The target is a DUF4189 domain-containing protein from Pasteurellaceae. Its site combines one face of a helix, a neighbouring strand and the surrounding loops, and a 70-residue minibinder lays its second helix across it.

Target sequence: MYNSAPPQGGYSNAQVGPPVGSDYYAAIAINKATGDWGWSSGFVGESAAIMDARLHCEKAERGECEGAATQLNGCLAMASSKDKKGNWTYFFSRSGICGTVEQEALLNCQASKAKNCQIEIRQLDAHYKYYMYQ

Starting binder: NPDEEKLLKIAEKGEELGKKGFKEIKKVAKKIPDESARKELLQLSEDGEKNMEAGYRYLEFKIKVIFKKL

Modelled complex:
């Protein structure tokens, strides 16, 4: 889970989506000093999503992680850059329309003139668990 | 450390009791004849249980981390 990208949010089987009006959060947590990160999805509470993401990030036991991004429904993505001193910088995108978040996160990194931009989280869908277990 | 052990036992017991409570709610909800009500209550129960577990699991982890610093 931590430092592991979620599966892309493909809806490849015959899916029964969440009940109408369901609101779920996804979250990302980071440790800027170590490059560790964690993620969560499928939570009705924003605080719960953050705590779960922080738990997965902090399981590396290299210091505290901070909540870095949340999204109510829709998707998150994260890109990273590492400078020559080994410092990590993270770039996020969030959208109700999931198909563009990966490119937006990468573009945010590139637009900041950061070097060696790479995608860490391609598409974190707030509804992820419903598509995995149906 | 005896304080760490006590706090972990309390938190773990709280999580266990909470899971049991959600299990009982789901047991009753599964028998509701109205499909819409049944689905909604089961969904709320799953969502609520997941929220409760996130809180206890993070607390349990942080208790361990805090006492490593002492």
């Amino acid at each position: 889970m931590y430092n592991s990208a979620p599966p892309q949010g493909g809806y490849s089987n015959a899916q029964v989506g969440p009940p109408v009006g369901s609101d779920y959060y996804a979250a990302i947590a980071i440790n800027k000093a170590t490059g560790d990160w964690g993620w969560s999805s499928g939570f009705v509470g924003e605080s719960a999503a953050i705590m779960d993401a922080r738990l997965h990030c902090e399981k590396a036991e290299r210091g505290e992680c901070e909540g870095a991004a949340t999204q109510l429904n829709g998707c998150l993505a994260m890109a990273s850059s590492k400078d020559k001193k080994g410092n990590w910088t993270y770039f996020f995108s969030r959208s109700g329309i999931c198909g563009t978040v990966e490119q937006e996160a990468l573009l945010n990194c590139q637009a900041s003139k950061a070097k060696n931009c790479q995608i860490e989280i391609r598409q974190l869908d707030a509804h992820y668990k419903y598509y995995m277990y149906q | 450390n005896p304080d760490e052990e006590k706090l972990l036992k309390i938190a773990e017991k709280g999580e266990e009791l909470g899971k049991k409570g959600f299990k009982e709610i789901k047991k009753v909800a599964k028998k509701i004849p109205d499909e819409s009500a049944r689905k909604e209550l089961l969904q709320l129960s799953e969502d609520g249980e997941k929220n409760m577990e996130a809180g206890y699991r993070y607390l349990e982890f942080k208790i361990k981390v805090i006492f490593k610093k002492l």

All structures and outcomes here are computed rather than measured, so real binding may differ. Each candidate makes replacements in the template, the best binder so far. Residues belong to the binder unless marked as the target's.

## Candidate 1

What happens when Q43->F/Y58->F puts phenylalanine near both ends of the interface?

Result: The candidate ranks worse. In the template, Q43 hydrogen-bonds to target Y24, and Y58 to target R54 and E58. Phenylalanine cannot make these bonds, but the variant has no reliable predicted position, and neither replacement can be singled out.

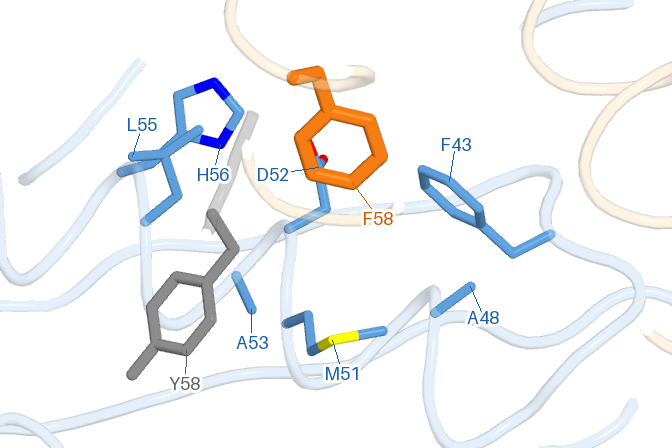
Y58->F overlaid on the template's pose near target M51 and L55, with the old side chain gray, the new one orange and target residues blue. Only one of the repeated predictions is pictured each time, with dashes for its possible hydrogen bonds; the text counts only contacts that most of the models share.

## Candidate 2

How does the binder fare with two lysines exchanged, K50->R/K62->A?

Result: Computed binding goes down. K50 hydrogen-bonds to the backbone of target S41, while K62 forms salt bridges with target E58 and E64, despite lying near the positive target R54. Alanine would forfeit those bridges, a possible cause, though the new contacts are uncertain.

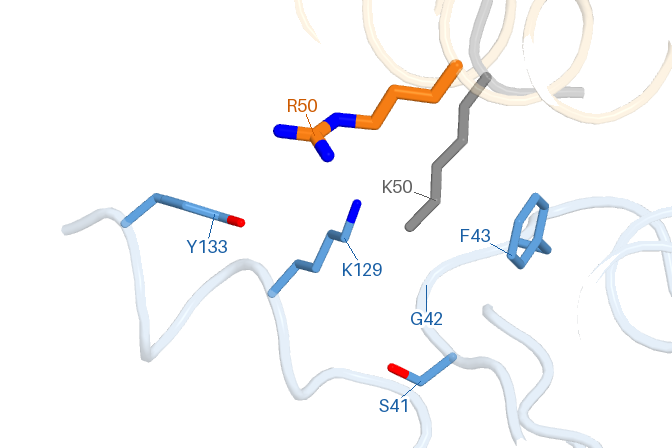
K50->R overlaid on the template's pose beside target S41, G42 and F43.

## Candidate 3

What about adjacent arginines, K50->R/N51->R?

Result: This pair also ranks worse. N51 rests against the small target A48, where a long, charged arginine may not fit. No dependable bound arrangement emerges to confirm that.

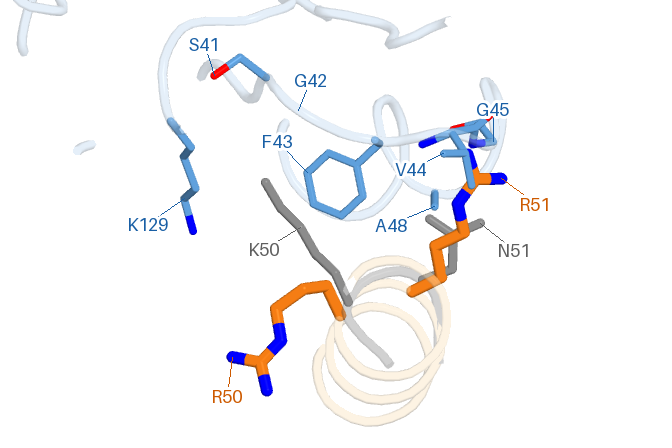
K50->R/N51->R overlaid on the template's pose near target F43, V44 and A48.

## Candidate 4

And what does K50->R do alone?

Result: It ranks better and becomes the template. Arginine keeps lysine's bond to the backbone of target S41, adds bonds to the backbone of target G42 and Y130, and lies against target F43, K129 and M132. Its broad guanidinium tip, rich in hydrogen-bond donors, seems suited to bridging strand and loop. Elsewhere, Q43 and D47 gain bonds to target S22, and E53 meets target M132.

The setbacks in candidates 2 and 3 therefore trace to K62->A and N51->R, at least alongside R50. A useful replacement can hide behind a harmful partner.

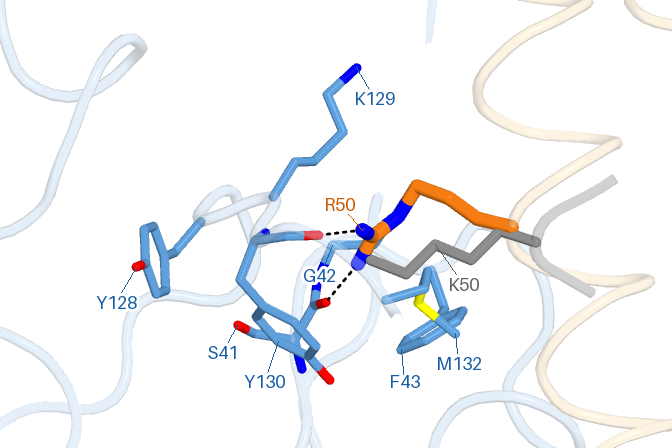
K50->R among target S41, G42, F43, K129, Y130 and M132.

## Candidate 5

Which way does N51->D/F61->Y move the prediction?

Result: Computed binding goes up, and both replacements carry forward. Where asparagine touched only target A48, D51 also meets target F43 and V44 and hydrogen-bonds to the backbone of target V44 and G45. A carboxylate is a natural partner for backbone NH groups in a loop. Y61 retains the ring's contacts with target L55 and E58 and adds a bond to the latter's backbone. D47 loses its bond to target S22. Either replacement, or both, could supply the gain.

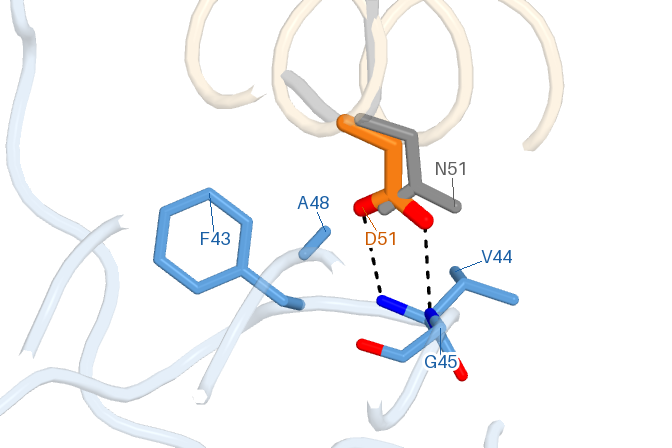
N51->D beside target F43, V44, G45 and A48.

## Candidate 6

What follows from exchanging two arginines, R50->L/R57->K?

Result: The candidate ranks far worse and cannot be placed reliably. Leucine has no side-chain donors to reproduce R50's bonds to the target backbone. R57 touches target M132 and bonds to its backbone, so the shorter lysine may cost something too.

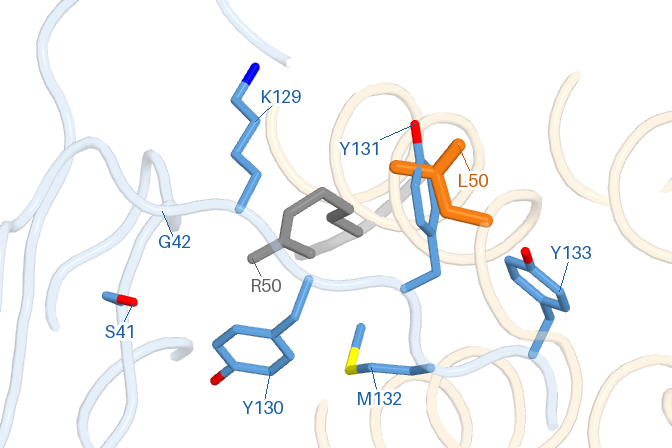
R50->L overlaid on the template's pose near target S41, G42 and Y130.

## Candidate 7

How do the more hydrophobic side chains of E53->V/G55->M perform?

Result: They rank better, giving a new template. Glycine hardly reached target M51, whereas M55 settles against target A48 and M51, plausibly filling a nonpolar gap. V53 keeps the contact glutamate had with target M132. K19, on the first helix, now touches target Y133, and E49 hydrogen-bonds to it, while A54 loses its packing with target A48 and R57 its packing with target M132. The credit cannot be divided between the replacements.

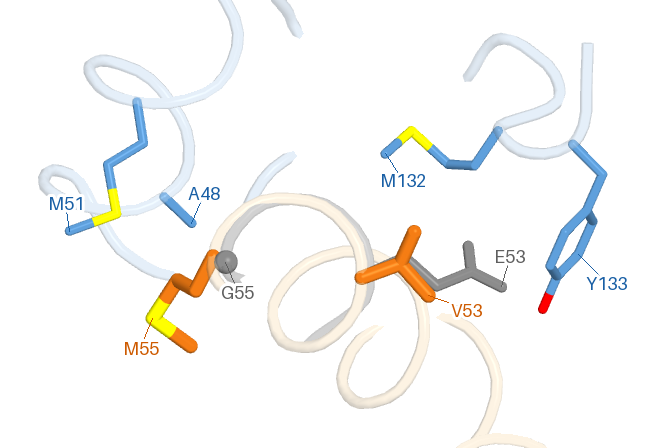
E53->V/G55->M with target A48, M51, M132 and Y133.

## Candidate 8

Does removing a charge with E40->Q matter?

Result: The ranking is about the same, and the template stays. Neither glutamate nor glutamine makes a lasting contact with the target here, which probably explains the indifference.

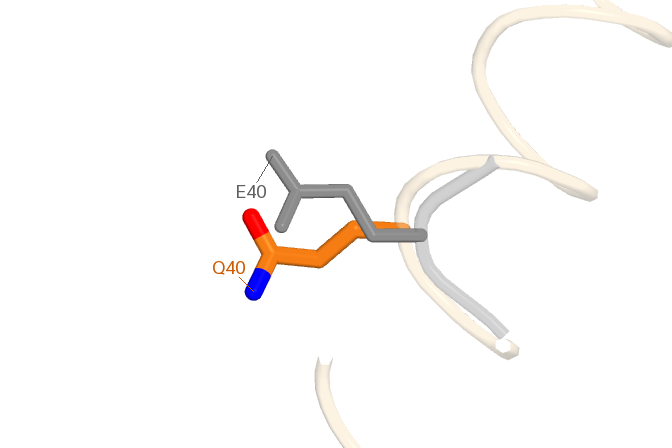
E40->Q, with no target residue near enough to be drawn.

## Candidate 9

What is the effect of removing a hydroxyl with Y58->F?

Result: Computed binding is essentially unchanged, so Y58 remains. The hydrogen bonds to target R54 and E58 disappear, but the ring still lies against target M51, R54 and L55. Packing appears to matter more here, perhaps because water can replace the lost bonds. This casts suspicion on Q43->F in candidate 1, although that used a different template.

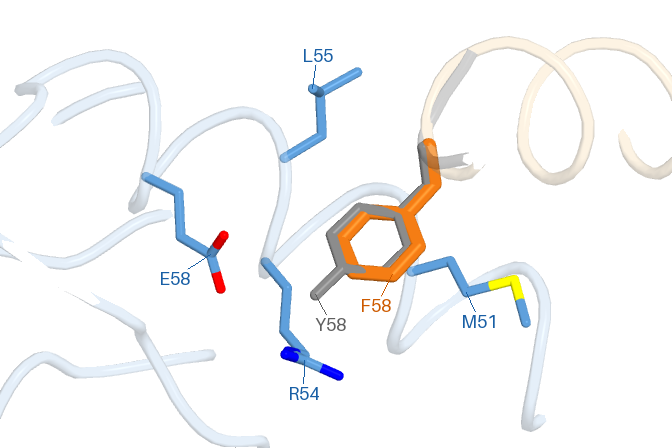
Y58->F against target M51, R54, L55 and E58.

## Candidate 10

Where does R50->G/K62->L leave the design?

Result: It ranks far worse, with no trustworthy placement on the target. Glycine lacks R50's reach to the target backbone, and leucine cannot form K62's salt bridges with target E58 and E64. Both losses may contribute.

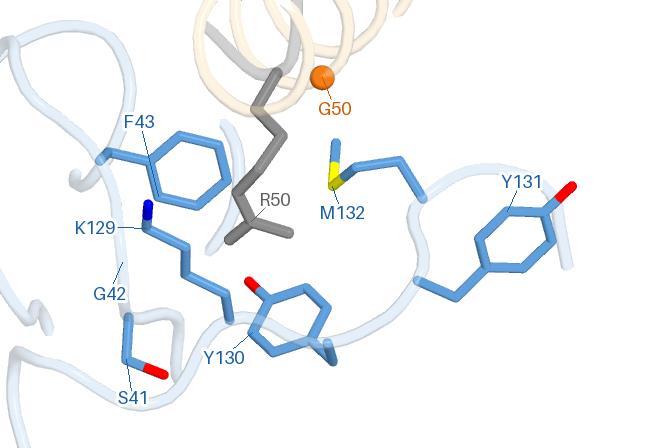
R50->G overlaid on the template's pose near target S41, F43 and Y130.

## Candidate 11

What does K19->R/E49->K do at the edge of the site?

Result: Computed binding goes down sharply. K19 and E49 both rested against target Y133, with E49 also hydrogen-bonding to it. Now R19 only grazes target Q134, K49 has no steady partner, and Y58 loses its bond to target E58. Releasing target Y133 is a likely cause, though the replacements are not tested separately.

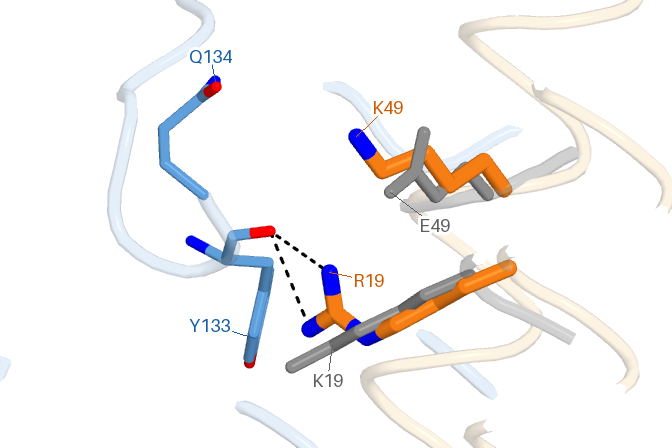
K19->R/E49->K near target Y133 and Q134.

## Candidate 12

How does the middle of the interface respond to the aromatic rings of D51->F/A54->Y?

Result: The ranking is far worse, and the bound arrangement is unresolved. Phenylalanine cannot make D51's bonds to the backbone of target V44 and G45. A54 already touches target F43 with just a methyl group, so tyrosine may crowd that spot.

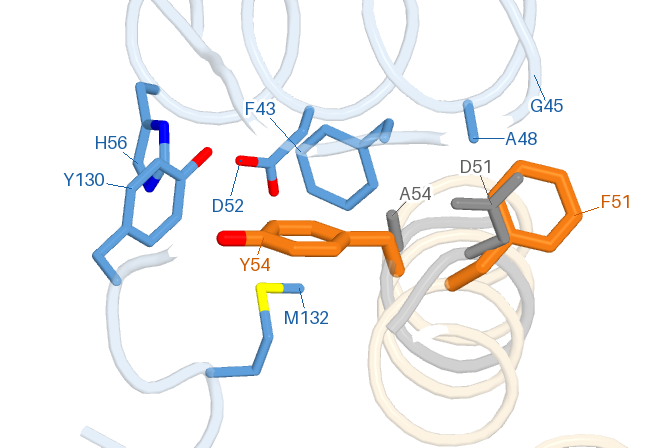
D51->F/A54->Y overlaid on the template's pose near target F43, G45 and A48.

## Candidate 13

What happens with a small polar residue, R50->S?

Result: Predicted binding drops steeply. Serine merely brushes target F43 and makes none of arginine's bonds to target S41, G42 and Y130. K19 and E49 also let go of target Y133, and V53 of target M132. Polarity without length seems insufficient, and R50 may help position that target loop for its neighbours.

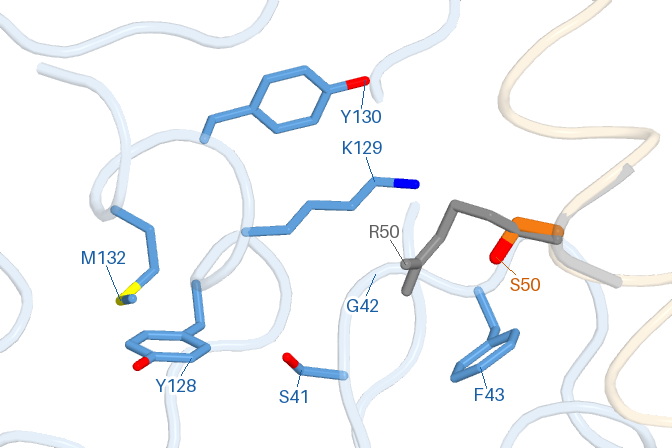
R50->S beside target S41, G42, F43 and Y130.

## Candidate 14

How does D51->E/K62->L, lengthening an acid and removing a positive charge, compare?

Result: It ranks far worse, and its contacts cannot be determined. Glutamate's extra carbon may push the carboxylate past the backbone of target V44 and G45, where D51 bonds. Leucine also gives up K62's salt bridges, however, so the longer acid cannot be blamed with certainty.

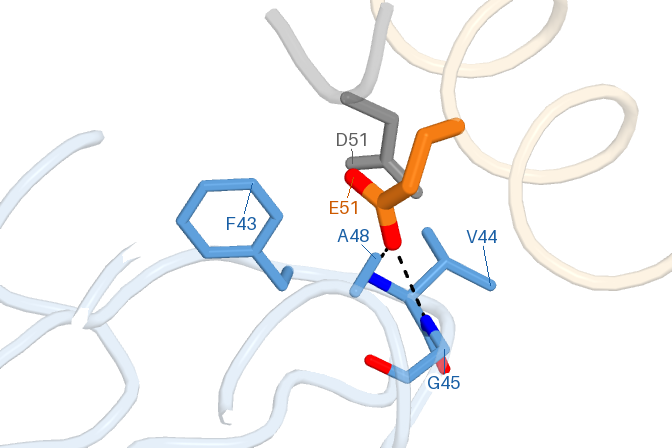
D51->E near target F43, V44, G45 and A48.

## Candidate 15

What does R50->G do when K62 is left in place?

Result: Computed binding again goes far down. Glycine scarcely meets target F43, and arginine's backbone bonds vanish. So do the contacts of K19 and E49 with target Y133 and the bond from Q43 to target S22. Losing R50 is thus enough for a large setback like that of candidate 10.

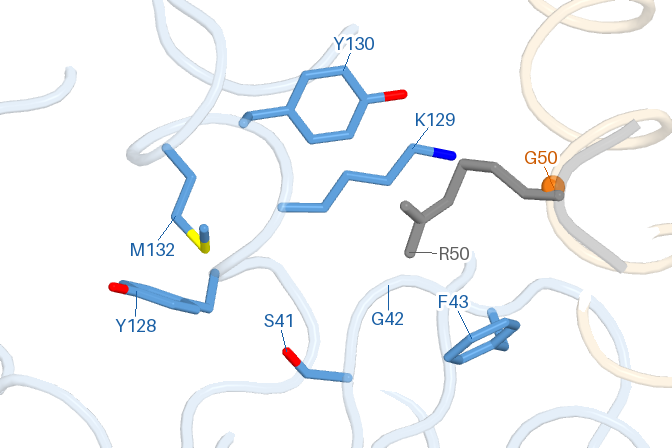
R50->G among target S41, G42, F43 and Y130.

## Candidate 16

What comes of Q43->P/Y61->L?

Result: This candidate ranks worse. P43 touches target P19 in place of glutamine's hydrogen bonds to target S22 and Y24, and proline may also disturb the helix. L61 still meets target L55 and E58 but lacks tyrosine's bond to the latter's backbone. Either change could account for the decline.

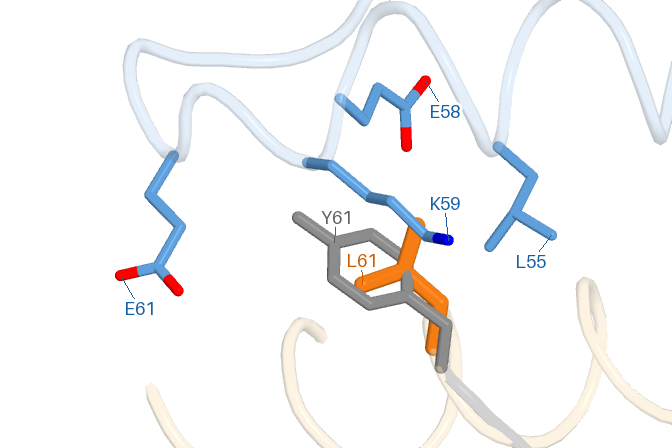
Y61->L beside target L55, E58 and K59.

## Candidate 17

How do two chemically conservative replacements, R50->K/Y58->F, work out?

Result: Together they rank far worse. K50 retains the bond to target S41 and the contact with target F43, but not the bonds to target G42 and Y130. K19, E49 and V53 lose their hold on target Y133 and M132, although Y61 gains a bond to target E58. F58 keeps its ring contacts and was neutral alone, so lysine is the probable cause. Positive charge apparently cannot substitute for arginine's shape.

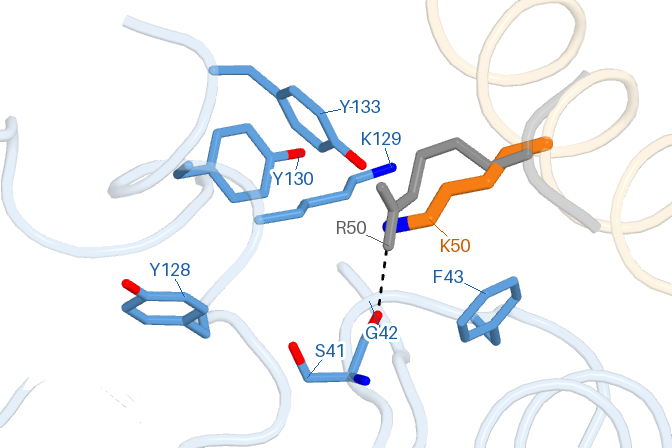
R50->K near target S41, G42, F43 and Y130.

## Candidate 18

What about a reversed charge and a leucine, R50->E/Y58->L?

Result: Computed binding falls a long way, leaving no credible placement. Glutamate cannot donate R50's hydrogen bonds and may be repelled by the target's backbone oxygens. Leucine may also cover target M51, R54 and L55 less fully than the ring of Y58.

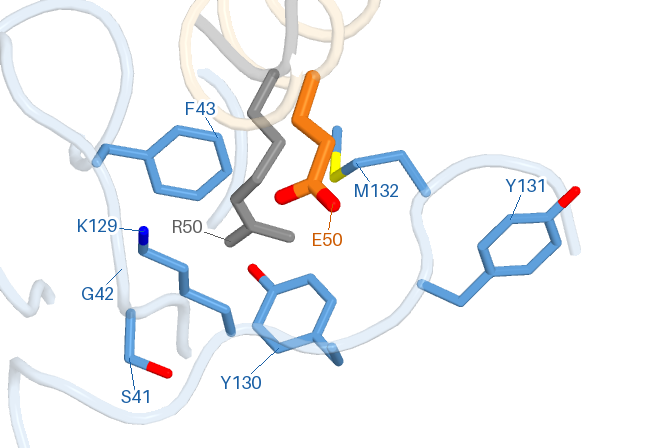
R50->E overlaid on the template's pose near target S41, G42 and Y130.

## What the predictions favor

The best design is candidate 7, which carries K50->R/N51->D/E53->V/G55->M/F61->Y. It ranks far better than the start, and its interface is predicted with confidence.

Final binder: NPDEEKLLKIAEKGEELGKKGFKEIKKVAKKIPDESARKELLQLSEDGERDMVAMYRYLEYKIKVIFKKL

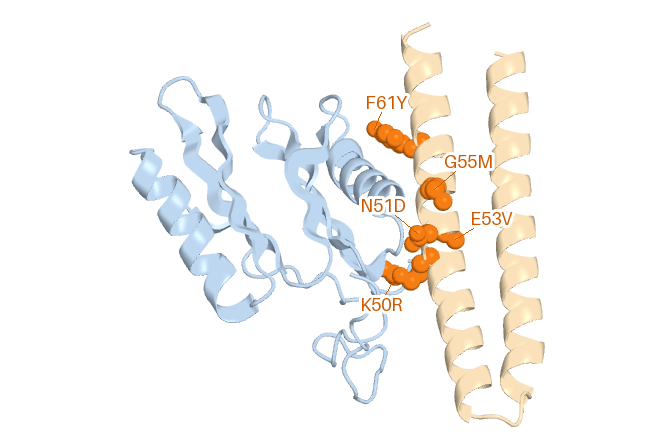
The whole final complex, with the target pale blue, the binder pale orange and side chains that differ from the start as orange spheres.

The predictions favor a helix that hydrogen-bonds to the target's exposed backbone. The clearest preference is arginine at binder position 50, linking target S41, G42 and Y130. Beside it, a short aspartate at 51 suits the loop at target V44 and G45, though its contribution is never isolated.

Along the target helix, the favored design offers methionine at 55, either tyrosine or phenylalanine at 58, and tyrosine at 61, covering target A48, M51 and L55. Valine at 53 meets target M132, and a small alanine at 54 meets target F43. Around the rim, it keeps Q43 and D47 for hydrogen bonds to target Y24, K19 and E49 against target Y133, R57 at the backbone of target M132, and a positive K62 near target E58 and E64.

Above all, the predictions argue against replacing R50. On the weaker evidence of paired replacements, they also discourage larger side chains at 51 and 54, phenylalanine or proline at 43, an uncharged residue at 62, and changes that release target Y133.